The binder covers a largely helical face of a gene transfer agent family protein from Paracoccaceae. Nonpolar side chains and glutamines share this surface, with a strand from near the N-terminus alongside and a glycine- and proline-containing loop at one end.

The target sequence is: MAGAVDLVWPGGENAFRLGIGELQALQTATGMGPEHLLGLLQLGSWKVEQLEAILRNGLIGGGMEKAEATRLIRQTFSRGFGVALFKPACIQIMQAALYGPEDDPVGELSAVPETVPPDLNTDDGASAASTDLAP

The starting design, a 71-residue minibinder with two helices, is: DDLEEIIYIINQILILLEFIRILKESVENGKLSPEEAEYFLKKFLEQMEKNLREFRERQERRERRERRERR

In silico complex, binder last:
Amino acid sequence: MAGAVDLVWPGGENAFRLGIGELQALQTATGMGPEHLLGLLQLGSWKVEQLEAILRNGLIGGGMEKAEATRLIRQTFSRGFGVALFKPACIQIMQAALYGPEDDPVGELSAVPETVPPDLNTDDGASAASTDLAP
Amino acid sequence: DDLEEIIYIINQILILLEFIRILKESVENGKLSPEEAEYFLKKFLEQMEKNLREFRERQERRERRERRERR
Repeated sequence: MAGAVDLVWPGGENAFRLGIGELQALQTATGMGPEHLLGLLQLGSWKVEQLEAILRNGLIGGGMEKAEATRLIRQTFSRGFGVALFKPACIQIMQAALYGPEDDPVGELSAVPETVPPDLNTDDGASAASTDLAP
Repeated sequence: DDLEEIIYIINQILILLEFIRILKESVENGKLSPEEAEYFLKKFLEQMEKNLREFRERQERRERRERRERR
């Protein structure tokens, strides 16, 4: 899994990955962009639900089924660990998502537009109607 | 660019020191065994080193791009 990090955390040893879909879900769940969220984690101004959202979406992006990820998070958080113990893993997950192998079309593909037009890649289907609305 | 790397490294050290503090507290409070804490720290350090290497590679790519764009 490109861009995944294998972490040992209180919930076990798992692969975490925040691809673009997981980053969007995380933005919706937390109400803030990924760089903003990472900044809050590093400054110590985080909320418990933010840690849970990062871990859950990271597990899903790393290949875990949604129900299983939700269950693992609930089990792990209920074990009486200090909640701050989860923060370092969250930071590494966010750093991998923002600075990892998937992150930089700018340096390697300078001729490619910096704004990523996913509709130009159309991996989901060549005839996706939603892409026809774009320029 | 050297400054950006220095700032990145300082931030990673601050994160590591906080993690060490959290691990120590968790062991003192009985939430982790000392063996678990040592293992978590080892794995965290391995990932930090990988992240630093990737950061440096990105900075090098960005610098090449920026030079081309100015010319």

All structures and effects here are computed, with each outcome resting on a model's assessment of the interface and none on measurement. Every substitution is in the binder, and each step is compared with the incumbent, the best design up to that point.

With Lys43Ile + Arg61Lys, the modelled interaction gets weaker. Lys43, on the second helix, lies against target Val8, while Arg61 has no stable partner. Isoleucine might seem a good match for a valine, but the variant cannot be placed reliably on the target, so neither substitution can be singled out.

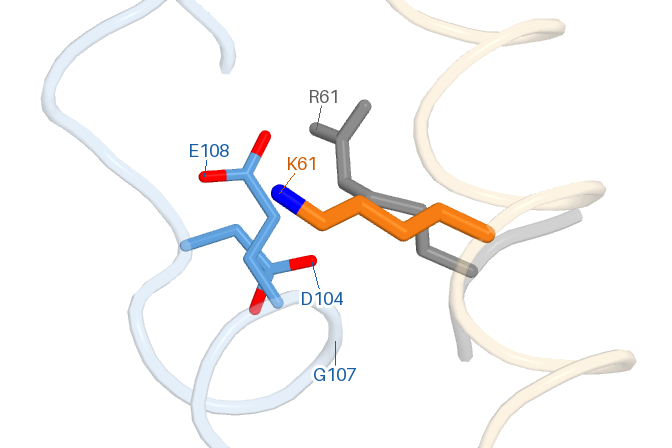
Arg61Lys on the earlier pose near target Asp104, Gly107 and Glu108, with the old side chain gray, the new one orange and target residues blue. Only one of the repeated predictions is pictured each time, with dashes for its possible hydrogen bonds; some don't hold up in repeat predictions, and the text doesn't count them.

Leu23Gly + Phe40Trp also comes out behind in the prediction, with no dependable binding mode. Phe40 rests on target Val8, Trp9 and Pro10, whereas Leu23 only grazes target Leu85. The larger indole may crowd its site, or glycine may loosen the first helix.

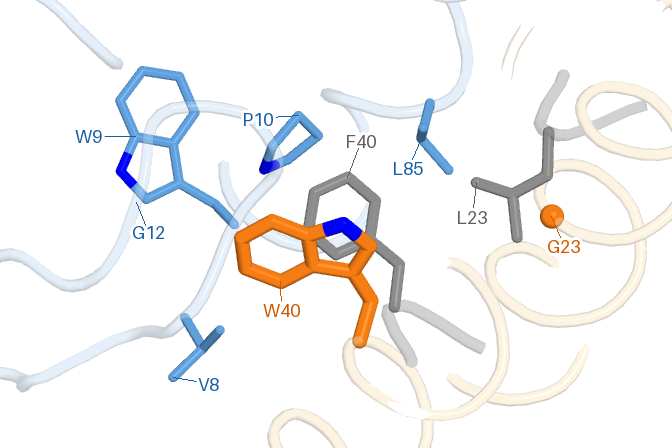
Phe40Trp and Leu23Gly with target Val8, Trp9, Pro10 and Leu85.

The predicted effect of Leu23Lys + Arg58Gly is negative. Arg58 lies against target Gly100 and hydrogen-bonds to its backbone, which a glycine has no side chain to do, and position 23 trades a nonpolar group for a charge. The placement becomes uncertain, and either could be responsible.

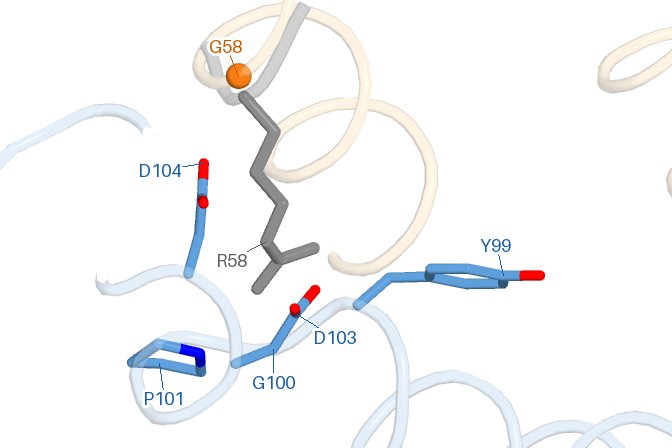
Arg58Gly on the earlier pose beside target Tyr99, Gly100 and Pro101.

For Glu18Thr + Tyr39Trp, computed binding goes down. Threonine lacks the charge for the salt bridge that Glu18 makes with target Lys87, and tryptophan puts a bulkier ring where Tyr39 meets target Val8. The model offers no trustworthy arrangement in which to tell these effects apart.

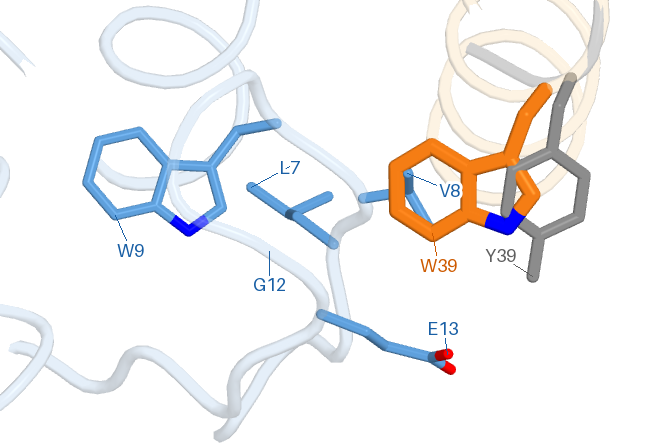
Tyr39Trp on the earlier pose near target Val8, Trp9 and Glu13.

Phe19Ile + Glu54Trp reduces predicted binding. Phe19 sits on target Pro88, and Glu54 just brushes target Tyr99, Gly100 and Pro101. Again the docking is unresolved; beta-branching at 19 and bulk at 54 are both plausible causes.

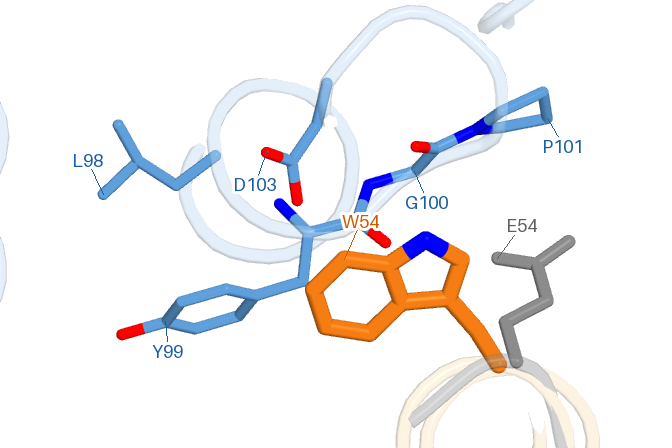
Glu54Trp on the earlier pose beside target Tyr99, Gly100 and Pro101.

After Phe44Thr + Arg58Asn, predicted binding is essentially unchanged. Phe44 contacts target Pro88 and Gln92, with a backbone hydrogen bond to the latter, but threonine keeps no lasting contact. Asn58 gives up target Gly100 and merely skims Glu102. The binder shifts, and its Lys31 loses a hydrogen bond to the backbone of target Gly80. The contacts do not explain why these losses cost so little.

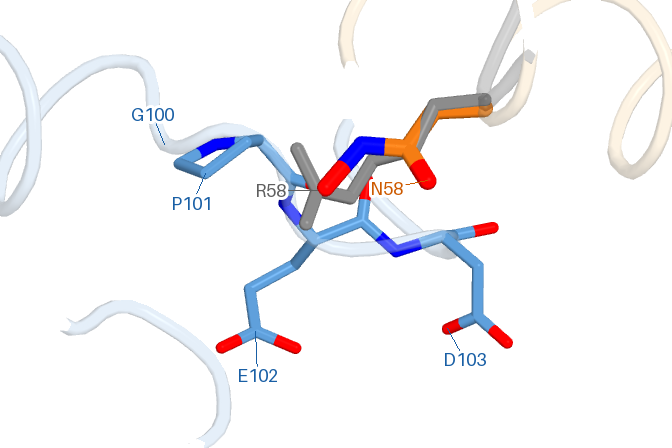
Arg58Asn near target Gly100, Pro101 and Glu102, with the old binder laid onto the new pose.

Glu54Leu on its own comes out about level in the prediction. Leucine settles against target Gly100 and Pro101, which the glutamate hardly reaches, but the closer packing brings no evident benefit. The starting design remains the incumbent.

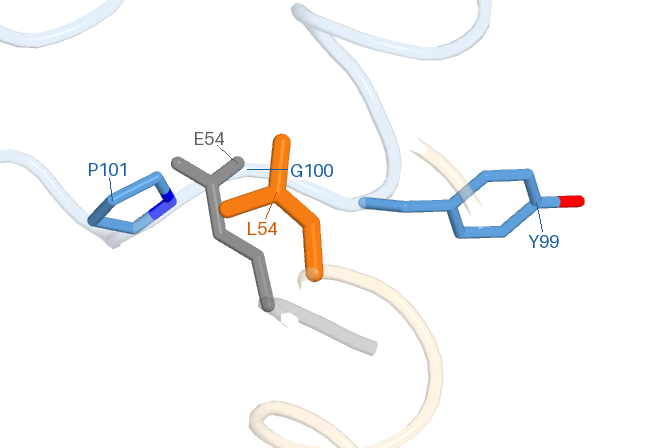
Glu54Leu with target Tyr99, Gly100 and Pro101.

The modelled interaction weakens with Ile22Thr + Phe44Pro, and no clear complex emerges. Ile22 covers a nonpolar patch of target Ala84, Leu85 and Pro88, where a hydroxyl is probably a poor fit. Proline removes the ring that meets target Pro88 and Gln92 and may also kink the second helix.

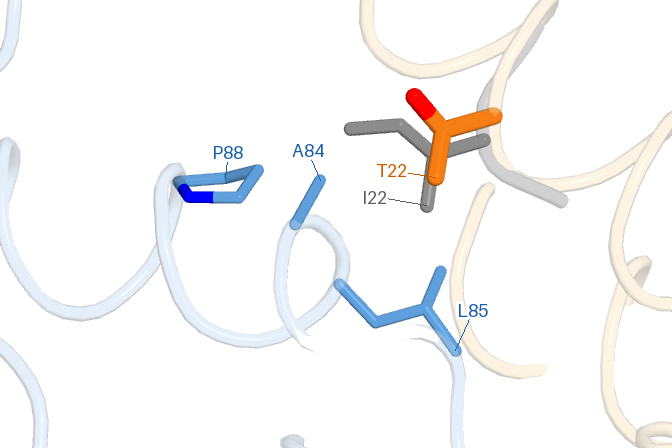
Ile22Thr with target Ala84, Leu85 and Pro88.

Leu23Gln alone has a negative predicted effect and leaves the binder without a well-defined position. The leucine's marginal contact with target Leu85 scarcely accounts for that. Since the variants with glycine and lysine here also fall behind, I suspect Leu23 helps hold the binder's own helices together.

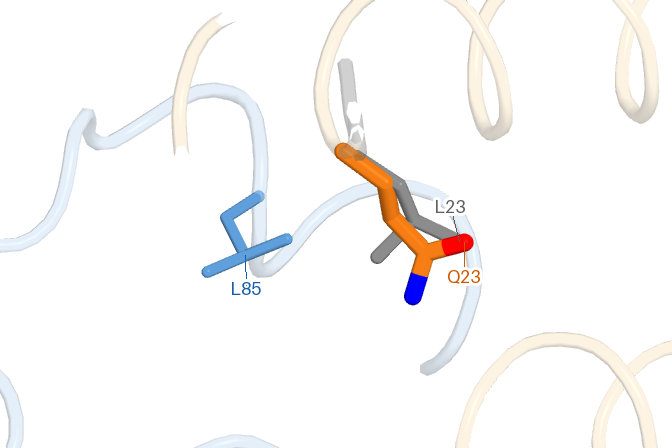
Leu23Gln on the earlier pose beside target Leu85.

With Arg58Tyr, computed binding goes up sharply, and this variant becomes the incumbent. The arginine's hydrogen bond to target Gly100 gives way to tyrosine packing against target Tyr99. Elsewhere in the binder, Phe55 now also meets that tyrosine, Arg61 takes over the bond to the Gly100 backbone, and Tyr8 hydrogen-bonds to target Gln95. The likely explanation is that an aromatic cluster anchors this end of the helix while a neighbouring arginine supplies the polar contact.

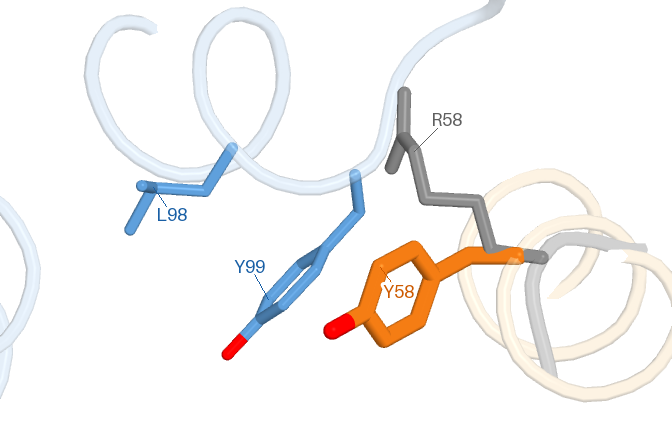
Arg58Tyr with target Leu98 and Tyr99, with the old binder laid onto the new pose.

Gln12Arg + Phe44Ala comes out far behind in the prediction, with no credible docking. Gln12 hydrogen-bonds to target Gln95, and the longer, charged arginine may not fit there. Alanine strips away the ring over target Pro88 and Gln92, though the earlier neutral result with threonine cautions against blaming position 44 alone.

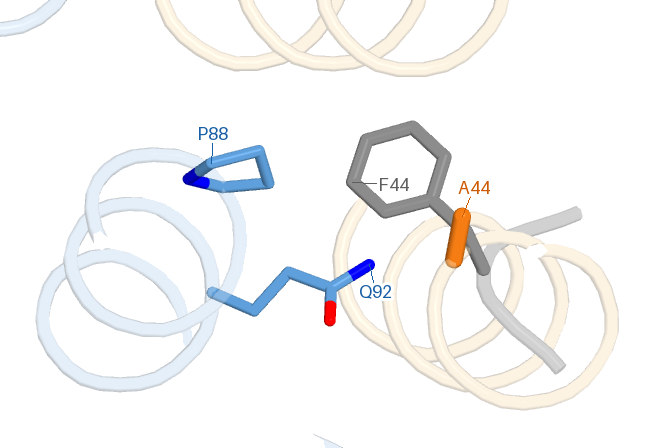
Phe44Ala on the earlier pose with target Pro88 and Gln92.

Predicted binding is improved by Tyr8Phe + Phe19Leu, and both are carried forward. Without its hydroxyl, residue 8 loses the hydrogen bond to target Gln95, but it still packs there and now reaches target Tyr99 too. Leu19 keeps the contact with target Pro88. Binder Asn11 replaces Ile15 against target Gln42, and binder Tyr39 gains packing and a hydrogen bond with target Glu13. A fuller aromatic cluster may be the reason, but the two substitutions are not tested separately.

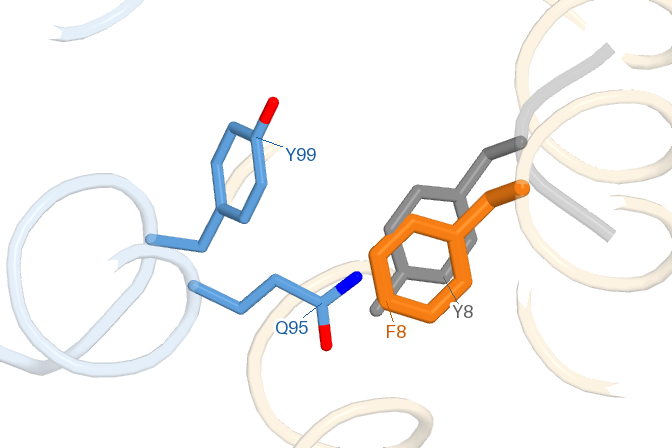
Tyr8Phe with target Gln95 and Tyr99.

Lys43Arg + Asn51Gln makes the modelled interaction stronger and gives a new incumbent. Arginine does what the lysine does by this stage, lying on target Val8 and forming a salt bridge with Glu13, although binder Tyr39 loses its packing on that glutamate. Gln51 retains the asparagine's hydrogen bond to target Gln95 and, one methylene longer, also packs on Gln92 and bonds to its backbone. That extra reach is an attractive explanation, but the credit belongs to the pair.

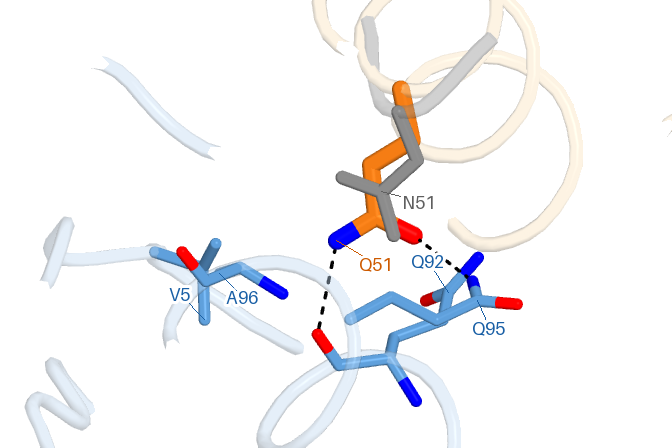
Asn51Gln with target Val5, Gln92, Gln95 and Ala96.

Computed binding drops steeply with Glu18Asp + Tyr58Arg. Aspartate preserves the salt bridge to target Lys87, while the restored arginine leaves target Tyr99 for Pro101. The binder moves, Phe8 comes off target Gln95 and Tyr99, and Asn11 exchanges target Gln42 for a hydrogen bond to Gln95. Binder Ile22 and Leu32 gain contacts with target Pro88 and Leu85, respectively, apparently without compensating. Given the earlier effect of Arg58Tyr alone, losing the ring is the likelier cause.

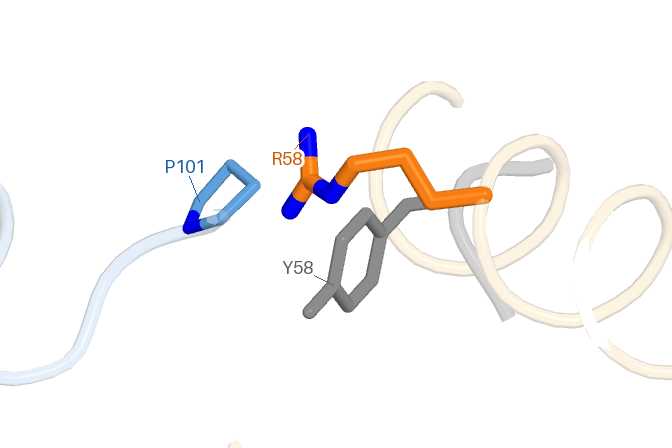
Tyr58Arg with target Pro101, with the old binder laid onto the new pose.

The predicted effect of Leu19Val + Glu54Asn is strongly negative. Valine still touches target Pro88, and residue 54 moves from target Gly100 and Pro101 to Tyr99 and Gly100. Binder Gln47 gains a hydrogen bond to the backbone of target Asp6, and Gln51 packs on target Gln95. The first helix, however, loses ground: Phe8 and Gln12 let go of target Gln95, and Asn11 of target Gln42.

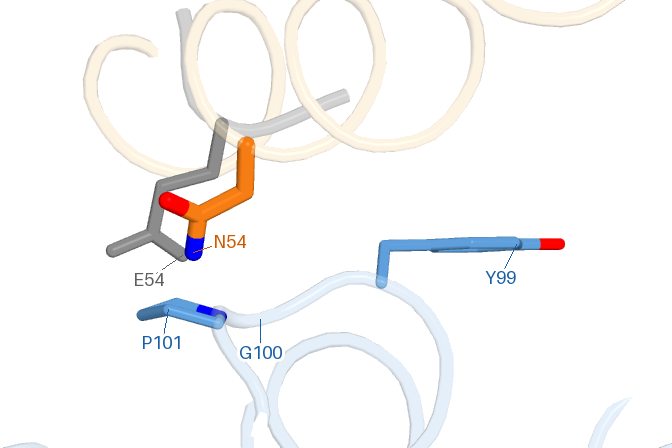
Glu54Asn with target Tyr99, Gly100 and Pro101.

Leu19Val + Glu54Val likewise leaves predicted binding much reduced. Val19 stays on target Pro88, and Val54 trades target Gly100 and Pro101 for Tyr99. Binder Asn11, Ile15 and Phe40 lose target Gln42, Pro88 and Pro10, respectively. The shared valine suggests that a short, beta-branched residue at 19 seats the first helix poorly, in keeping with the isoleucine variant, but position 54 changes in all of these too.

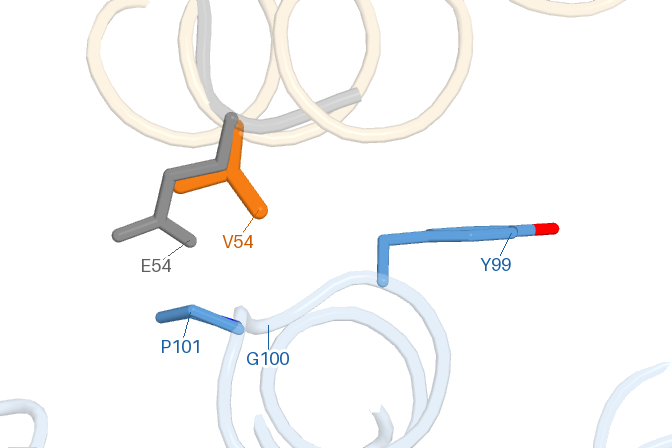
Glu54Val with target Tyr99, Gly100 and Pro101.

The best design overall therefore carries Tyr8Phe + Phe19Leu + Lys43Arg + Asn51Gln + Arg58Tyr. It comes out far ahead of the start in the prediction, with a confidently modelled interface.

Its sequence is: DDLEEIIFIINQILILLELIRILKESVENGKLSPEEAEYFLKRFLEQMEKQLREFREYQERRERRERRERR

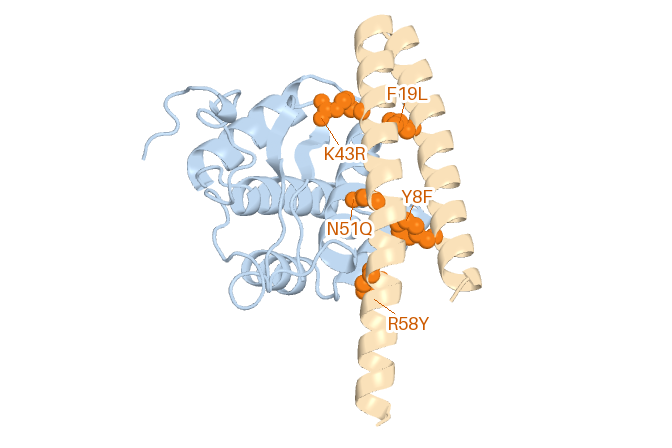
The final complex, with the target pale blue, the binder pale orange and the side chains that differ from the start as orange spheres.

What the predictions favor most clearly is aromatic packing around target Tyr99, above all from tyrosine at binder position 58, joined by Phe8 and Phe55. Beyond this cluster, binder Arg61 bonds to the backbone of target Tyr99 and Gly100, and Arg65 pairs with target Glu102. The target's Gln92 and Gln95 are served by amides, from binder Gln12, Gln47 and Gln51. Its nonpolar patch of Ala84, Leu85, Pro88 and Ile91 takes binder Ile15, Leu19, Ile22 and Phe44. Along the edges, the favored design lays Tyr39 and Phe40 on the target's Val8 region, with a base at 43 for target Glu13 and an acid at 18 for target Lys87.

The predictions argue against giving up the ring at 58 or putting a polar residue in place of Leu23. More tentatively, since the evidence comes from paired substitutions, they disfavor beta-branching at 19, tryptophan at 39, 40 or 54, and proline or alanine at 44. Extra hydrophobic contact from leucine at 54 brings no predicted gain in the starting design.